User: How can an antibody grip a mostly helical surface where nonpolar side chains lie among acidic and basic ones? It has to cover the greasy patches without stranding a charge away from water. The target is a YlbF family regulator from Bellilinea caldifistulae.

Target: MDNPILQNDTPQTNVNFLSEALQNLIDHLTHSEAFIRFRNAEQALMNDSTALDLLNQLARLQQTLKTQQRNNQPTEETLGHLRQLQLQVAEHPLIQDYEYSRETYIALIRQVNQQISQLIRLDFAALTRR

Starting antibody Fv: VH: EVQLVQSGGDLVQPGGSLRLSCAVSGFTISKARMTWVRQAPGRGLEWVSLIRIKGQTAYADSVKGRFTISRDNSKNTLYLQMNSLRVEDTAVYYCARSVVLSIIRFTLLYWGQGTLVTVSS VL: DIQMTQSPSALSASVGDRVTITCQASQDIGDELNWYQQKPGKAPKLLIYDADSLETGVPSRFSGGGSGTDFTFTISSLQPEDIATYYCHQKFSVPHTFGQGTKVELK

Modelled complex:
């Protein structure tokens, strides 16, 4: 950037340019449709008491099963309940929305990482001179 | 009890079409994330396609544009429509259902028995 | 696509031996990796999920480890019923790719 505030003749000036560029990238990522959909899906999930109760039940049953296994106790009934709960959790609409939006966001992040890798290879000498 | 029962495998010529079926019980297909995985004779497993509860689909590049995953909720059945078949599509095809085993992550847990599709002249 | 590379592609071992199989992802997948066992003519069976979590009903001689790009699968004491092909499978990003498989045979 040819902004006088950001340019002087020290290594600190190069760090300031990189920090500004990184912030601009983060701003574009956090304003992207993929990010917004993912954060909205996460927020909807976190605000839904039914979905959270299913996830809490899942965690409790898993702990119960681990305790039964450690103590050599019968596990068949707990396992049966765990399997039914796992199916219910997978069916939940907000959990499905969370997974899909996360998948599209991960695809965007992978694309950005690929672009950064290409640009760093192309501009490596320029980045290291300043 | 969760069961996935497959049918529709056949011998077909290159360029032909075939529809595979996976009839499910113990759950409602419209509320399930379903996947097709194939295995060529003597080869490893290859992910083919999935369909999410809301109907979003994804396909392997090798089948995109030729294969269509779908479901019929009234019959509780998953389908794989395979068009423009090639010799390389010869494989045992498995349907599978994902579940959430811990945290919000989907894992293929329930599998059908597999059905053979042979594509040859 | 995320490439999953297993090593070795085949091995022979005796009953009681420790068997180790590795899986390398072409990029960081966190711990979103599963291990499947497949016997001839049968569908795959889940053994390990999320890199190191043992599926219920699976014998404790099976274990998994690793994160990021490097993962291991171990059978602490090989039994005759463990003769099978083992696959790693990433679920981090579509397409959800499998490793090429590792065939385990009795010596």
């Amino acid at each position: 950037m040819d902004n006088p505030i950001l340019q002087n003749d020290t290594p600190q000036t190069n760090v300031n340019f990189l920090s500004e560029a990184l912030q601009n990238l983060i701003d574009h990522l956090t304003h992207s449709e993929a990010f917004i959909r993912f954060r909205n899906a996460e927020q909807a999930l976190m605000n839904d008491s039914t979905a959270l109760d299913l996830l809490n039940q899942l965690a409790r049953l898993q702990q119960t099963l681990k305790t039964q296994q450690r103590n050599n106790q019968p596990t068949e009934e707990t396992l049966g309940h765990l399997r039914q709960l796992q199916l219910q959790v997978a069916e939940h609409p907000l959990i499905q929305d969370y997974e899909y939006s996360r998948e599209t966001y991960i695809a965007l992040i992978r694309q950005v990482n690929q672009q950064i890798s290409q640009l760093i290879r192309l501009d490596f000498a320029a980045l290291t001179r300043r | 009890e969760v069961q996935l029962v497959q049918s529709g495998g056949d011998l077909v010529q290159p360029g032909g079409s075939l529809r595979l079926s996976c009839a499910v019980s113990g759950f409602t297909i419209s509320k399930a994330r379903m996947t097709w995985v194939r295995q060529a004779p003597g080869r490893g497993l290859e992910w083919v396609s999935l369909i999410r509860i809301k109907g979003q689909t994804a396909y392997a590049d090798s089948v995109k544009g030729r294969f269509t995953i779908s479901r019929d909720n009234s019959k509780n059945t998953l389908y794989l429509q395979m068009n423009s078949l090639r010799v390389e599509d010869t494989a045992v095809y498995y349907c599978a259902r994902s579940v959430v085993l811990s945290i919000i992550r989907f894992t293929l847990l329930y599998w059908g028995q597999g059905t053979l599709v042979t594509v040859s002249s | 696509d995320i490439q999953m590379t297993q090593s070795p592609s085949a091995l022979s071992a005796s009953v009681g031996d420790r068997v180790t199989i590795t899986c390398q992802a072409s990029q960081d997948i966190g711990d979103e990796l599963n291990w499947y066992q497949q016997k001839p003519g049968k569908a795959p069976k889940l053994l390990i999920y999320d890199a190191d979590s043992l599926e219920t009903g699976v014998p404790s001689r099976f274990s998994g480890g690793g994160s990021g790009t490097d993962f291991t699968f171990t059978i602490s004491s090989l039994q005759p019923e463990d003769i099978a092909t083992y696959y790693c499978h990433q679920k981090f990003s579509v397409p959800h790719t499998f490793g090429q498989g590792t065939k385990v045979e009795l010596k």

Model: It needs nonpolar packing and polar partners, each in the right place. All structures and binding changes here come from computation, not experiment. H: and L: mark the antibody's heavy and light chains, and residues without a prefix are the target's. Numbering runs sequentially along each chain rather than by an antibody scheme. Each mutant is compared with the parent, the best design so far.

User: H:L109, in CDR-H3, only grazes R83. What does H:L109A do?

Model: It is predicted to weaken binding greatly, and no reliable bound arrangement emerges. With so little target contact to lose, the leucine may matter mainly as a support for its own loop.

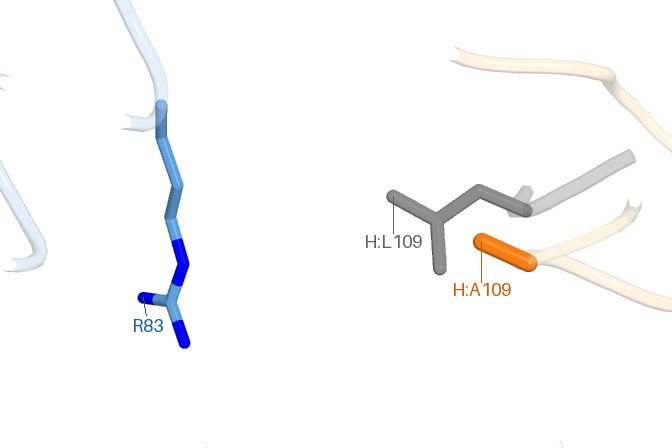
H:L109A is shown near R83, with the old side chain gray, the new one orange and target residues blue. Here and below, any dashes link polar atoms that lie close in one sampled model; the description keeps to bonds found in a majority of the models.

User: H:S102 in CDR-H3 brushes L58 and Q62, while L:V94 in CDR-L3 rests against E103. What about H:S102V+L:V94Y?

Model: The pair is computed to be highly unfavorable. The antibody cannot be placed with confidence. Both side chains grow, so crowding is plausible, but neither mutation can be singled out.

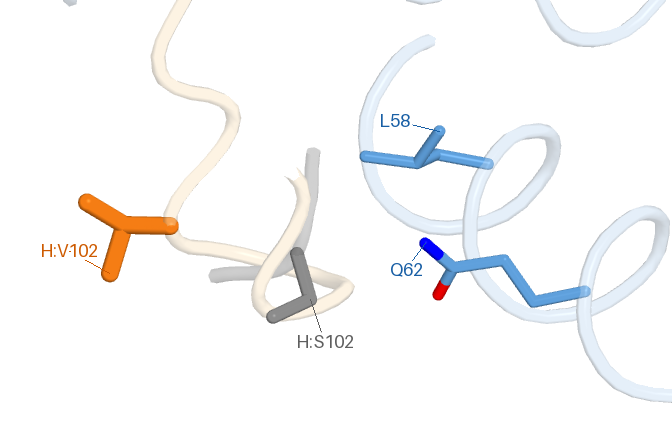
H:S102V is shown with L58 and Q62, the mutant overlaid on the parent's pose.

User: H:Y110 in CDR-H3 lies against L87, and L:T56 in CDR-L2 against L65 and L79. How does H:Y110F+L:T56I fare?

Model: The modelled interface deteriorates. L:I56 keeps both leucine contacts, but H:F110 has no lasting partner, and L:S93 stops packing against R110. Each mutation removes a hydroxyl, and either could be responsible.

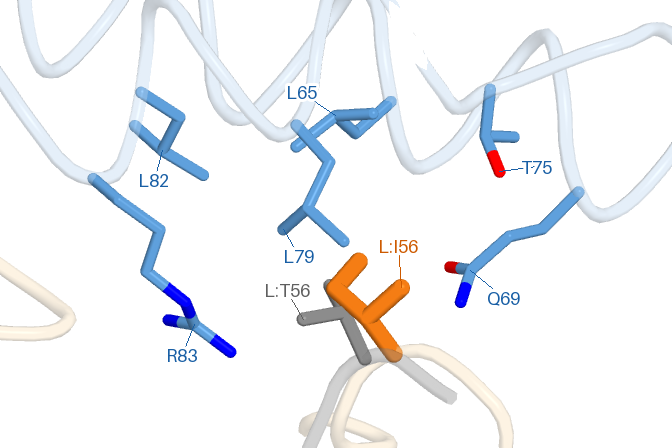
L:T56I is shown among target residues including L65, L79 and R83.

User: And L:T56M alone, at that same contact with L65 and L79?

Model: It is predicted to diminish binding. Methionine meets L79, L82 and R83 but leaves L65. Elsewhere, L:H96 gains a hydrogen bond to E103, and H:R97 comes off L87. Despite the surrounding leucines, a small polar residue may fit here better than a larger greasy one.

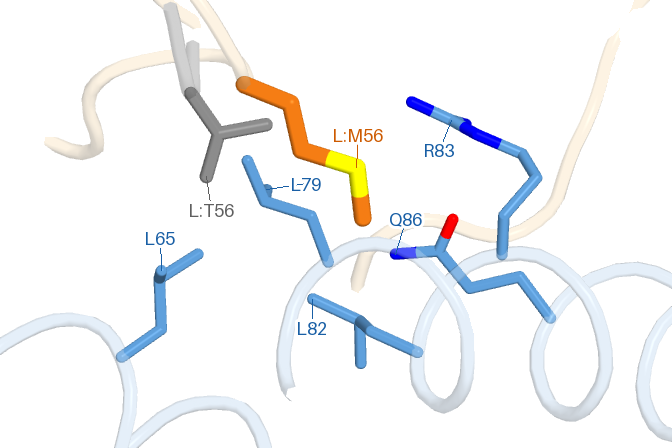
L:T56M is shown with L65, L79, L82, R83 and Q86.

User: H:R52 in CDR-H2 forms a salt bridge with E99 and leans on Y100. L:S93 in CDR-L3 touches R110 and hydrogen-bonds to it. What happens with H:R52K+L:S93I?

Model: Binding is predicted to weaken sharply, leaving no dependable model of the complex. Lysine keeps the charge but lacks arginine's broad, flat hydrogen-bonding group, and isoleucine's side chain cannot replace serine's bond. Either loss could matter.

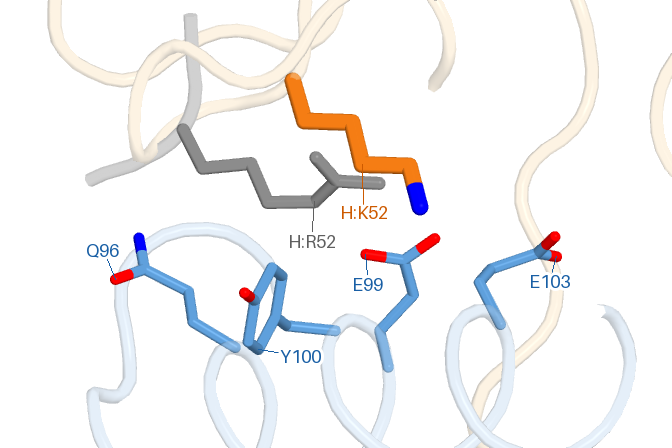
H:R52K is shown with Q96, E99, Y100 and E103.

User: Back at H:L109, with its faint touch on R83, what about H:L109T?

Model: This is computed to be strongly unfavorable, and the binding geometry is uncertain. Alanine and threonine both fall short, suggesting that the loop depends on leucine's nonpolar bulk.

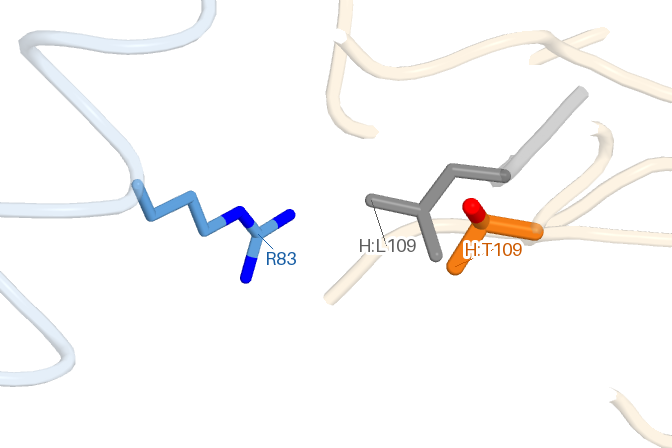
H:L109T is shown beside R83.

User: L:S93Y replaces the serine that hydrogen-bonds to R110. What follows?

Model: It is predicted to boost binding, and this mutant becomes the parent. Tyrosine lies against both I106 and R110, probably covering nonpolar surface that serine cannot reach. H:R33 gains a salt bridge with E103, and H:V99 meets Q86. On the other hand, L:Q27 loses its hydrogen bond to R110, and H:R105 approaches the like-charged R102.

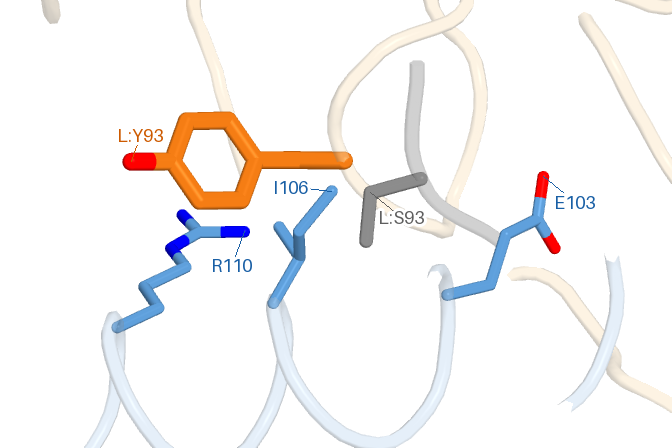
L:S93Y is shown with E103, I106 and R110.

User: H:K31 in CDR-H1 sits against E91. How does H:K31G do?

Model: The modelled interface deteriorates badly. Glycine hardly reaches E91. H:R97 loses its E91 salt bridge and its L87 packing, and H:L101 leaves Q86, although the H:V100 backbone gains a hydrogen bond there. Removing a positive side chain beside a glutamate, while loosening the loop, may unsettle this whole patch.

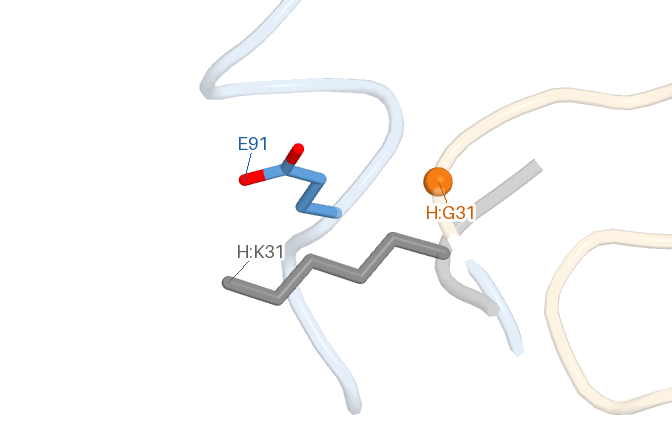
H:K31G is shown beside E91.

User: L:K91 in CDR-L3 has no persistent target contact. What does L:K91R do?

Model: Predicted binding is essentially unchanged, so the parent stays. Arginine forms a salt bridge with E99 but also sits near R102, and H:L101 loses its packing against Q86. Attraction and repulsion may roughly cancel.

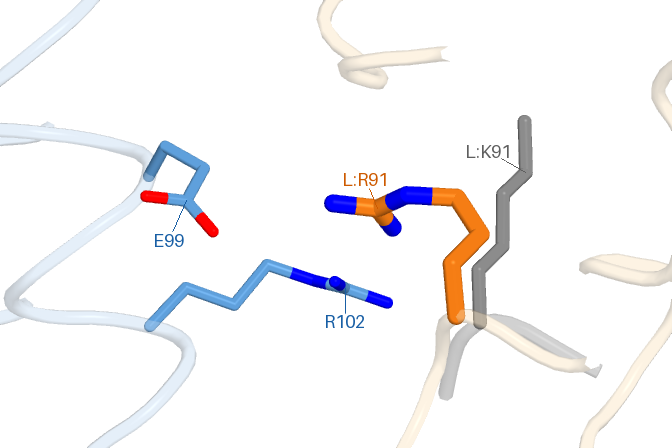
L:K91R is shown with E99 and R102.

User: H:L101 in CDR-H3 touches Q86 and makes a backbone hydrogen bond to Q62. What about changing it along with that unengaged lysine, in H:L101V+L:K91I?

Model: Together they are predicted to strengthen binding, and both are carried forward. H:V101 keeps the Q62 bond without the Q86 packing, while L:I91 has no regular target partner. H:R52, H:I53 and H:K54 gain packing against E99, A90 and Q96, respectively. H:R33 and H:R52 lose salt bridges to E103, and H:R97 leaves L87. The loops may settle more snugly, but the credit cannot be divided between the mutations.

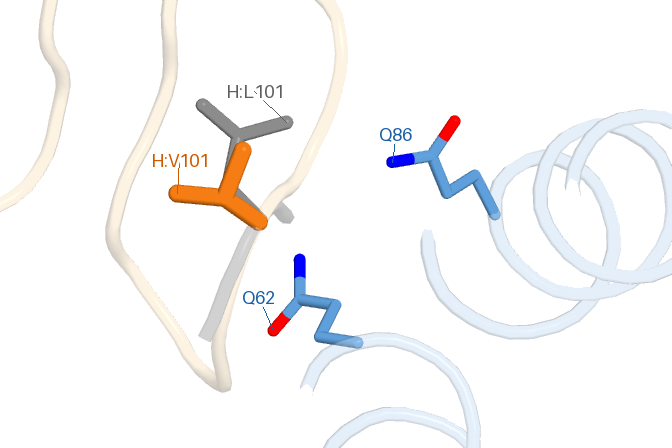
H:L101V is shown with Q62 and Q86.

User: L:I91 makes no lasting contact with the target. How does L:I91N fare?

Model: It is predicted to diminish binding severely, with no trustworthy placement of the antibody. Target contacts do not explain this. Lysine, arginine and isoleucine all offer more hydrocarbon than asparagine, which might matter for packing within the antibody.

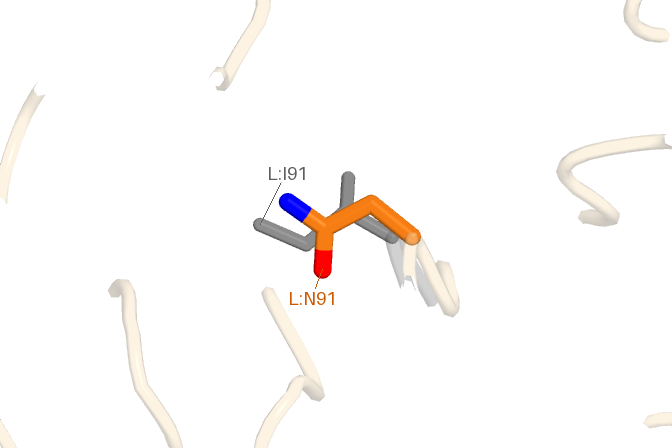
L:I91N is shown, with no target residue near enough to draw.

User: L:Y93 covers I106 and R110. What if L:Y93F removes its hydroxyl?

Model: That is computed to be unfavorable. Phenylalanine touches E103, I106, A107 and R110, but the neighboring L:V94 loses its backbone hydrogen bond to R110. The hydroxyl may help orient the ring in a way that preserves that bond.

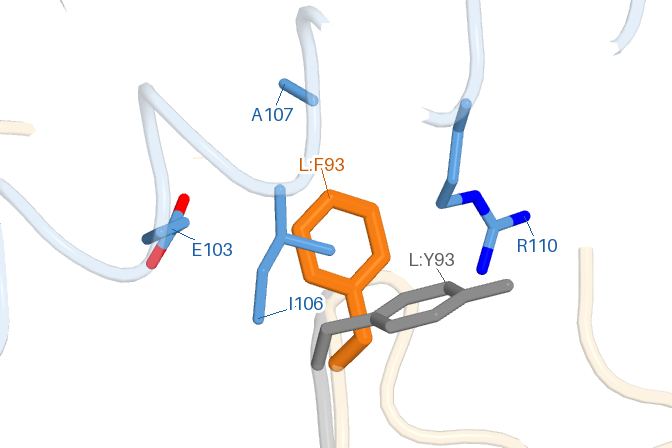
L:Y93F is shown with E103, I106, A107 and R110.

User: L:E32 in CDR-L1 forms a salt bridge with R102 in the starting design but only skims it in the parent. What does L:E32Y do?

Model: The modelled interface improves, making this mutant the parent. The tyrosine itself has no stable target contact. However, H:V101 gains a backbone hydrogen bond to Q86 and H:I103 meets I95, while H:K31, H:I53 and H:V99 lose packing against E91, Q96 and Q86, respectively. The benefit looks indirect, perhaps arising from how CDR-H3 is seated.

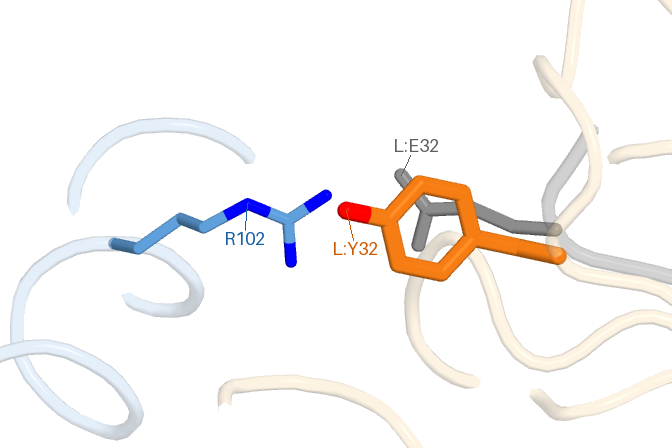
L:E32Y is shown near R102.

User: L:V94 now rests on E103, with backbone hydrogen bonds to E103 and R110. What about L:V94K?

Model: Binding is predicted to weaken greatly. Lysine still touches E103 but forms no salt bridge, and both backbone bonds disappear. Farther away, the Q86 bond passes from H:V101 to H:V100, L:L54 bonds to Q69, and L:E55 pairs with R83. Compact valine probably holds the backbone where its partners can reach it.

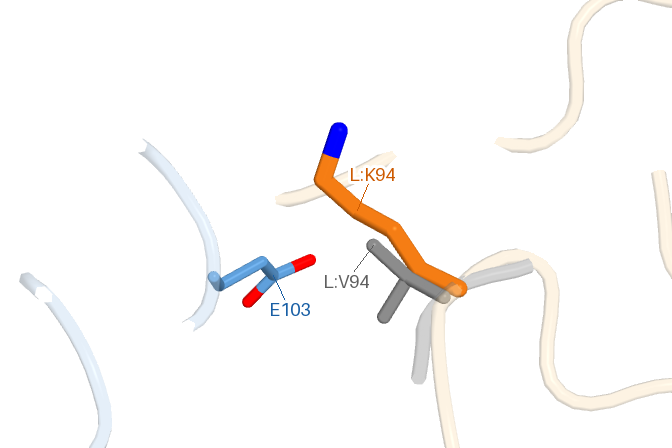
L:V94K is shown beside E103.

User: In CDR-H3, H:S102 lightly touches L55, L58, Q62 and V89, while H:I104 presses against Y98, E99 and R102. What comes of H:S102A+H:I104P?

Model: The modelled interface deteriorates sharply. The antibody shifts on the target, with alanine just brushing L58 and Q62, and proline grazing L55, I95 and Y98. H:I103 loses L55, and the CDR-H2 contacts rearrange. Proline may distort the loop while giving up isoleucine's packing, though the alanine could contribute too.

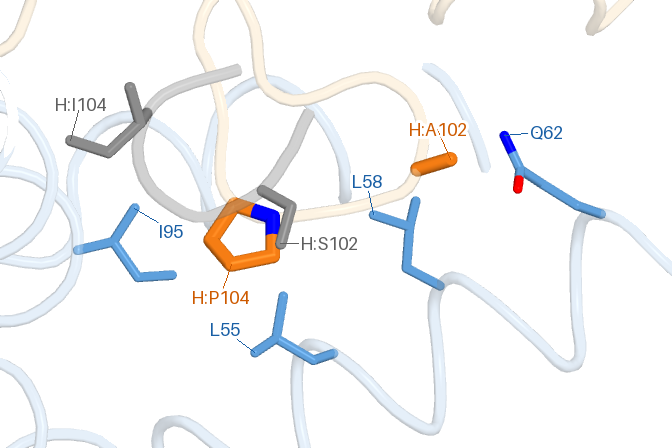
H:S102A+H:I104P is shown with L55, L58, Q62 and I95, the parent overlaid on the mutant's pose.

User: H:R97, at the base of CDR-H3, now scarcely reaches L87. What does H:R97S do?

Model: It is computed to be very unfavorable, and no convincing complex results. That marginal contact hardly explains the effect, so the arginine may instead brace the loop.

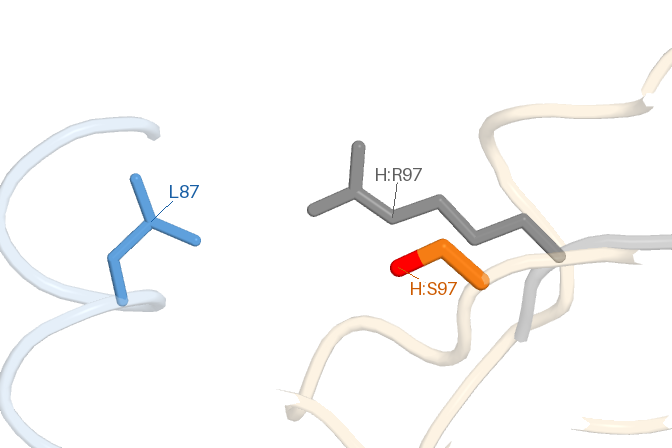
H:R97S is shown near L87.

User: And L:Y93M, replacing the ring that lies on I106 and R110?

Model: It is predicted to diminish binding. Methionine keeps both partners, but H:R52 loses its packing and salt bridge with E99. H:V100 gains contact with V89, and H:I104 a backbone bond to E99. A flexible chain may seat the antibody less well than tyrosine's rigid ring.

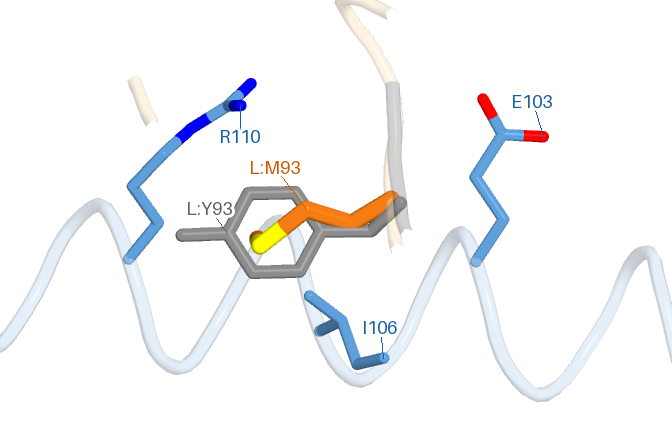
L:Y93M is shown with E103, I106 and R110.

User: Which design comes out best, and what does this target want from a binder?

Model: The best carries H:L101V+L:E32Y+L:K91I+L:S93Y. Together these are predicted to strengthen binding greatly over the start, and the interface is modelled with confidence.

Its sequence: VH: EVQLVQSGGDLVQPGGSLRLSCAVSGFTISKARMTWVRQAPGRGLEWVSLIRIKGQTAYADSVKGRFTISRDNSKNTLYLQMNSLRVEDTAVYYCARSVVVSIIRFTLLYWGQGTLVTVSS VL: DIQMTQSPSALSASVGDRVTITCQASQDIGDYLNWYQQKPGKAPKLLIYDADSLETGVPSRFSGGGSGTDFTFTISSLQPEDIATYYCHQIFYVPHTFGQGTKVELK

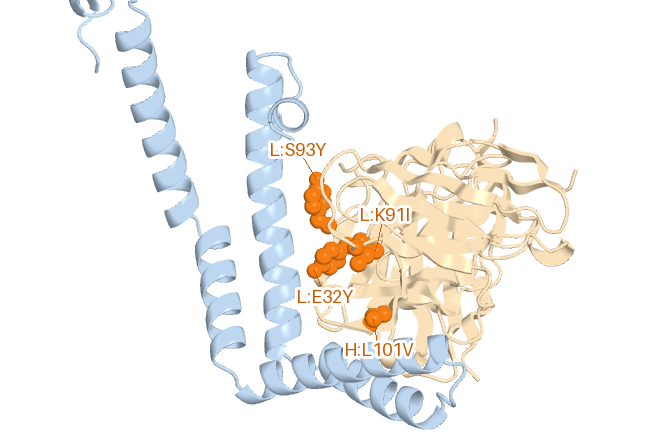
The whole final complex is shown with the target pale blue, the antibody pale orange and the side chains that differ from the start as orange spheres.

The predictions favor positive side chains facing the acidic patch, with H:R33 and H:R52 on E99 and H:K54 on D97. Alongside them, they favor nonpolar packing: H:I53 and H:V100 on A90, H:I103 on L55, I95 and Y98, and H:I104 and H:F106 around E99. The backbone of H:V101 bonds to Q62 and Q86.

On the light chain, they favor L:Y93, with both ring and hydroxyl, over I106 and R110, compact L:V94 bonding through its backbone to E103 and R110, and small L:T56 against L79. They also favor keeping several residues with little or no target contact, namely L:Y32, L:I91, H:R97 and H:L109, which may shape the loops.

The changes to avoid, by these predictions, are shrinking H:K31, H:R97 or H:L109, putting asparagine in place of L:I91 or lysine in place of L:V94, and enlarging L:T56. Proline in place of H:I104 is suspect too. On this mixed surface, an added contact or salt bridge need not improve predicted binding, so each must be weighed against the nearby charges and the bonds it disturbs.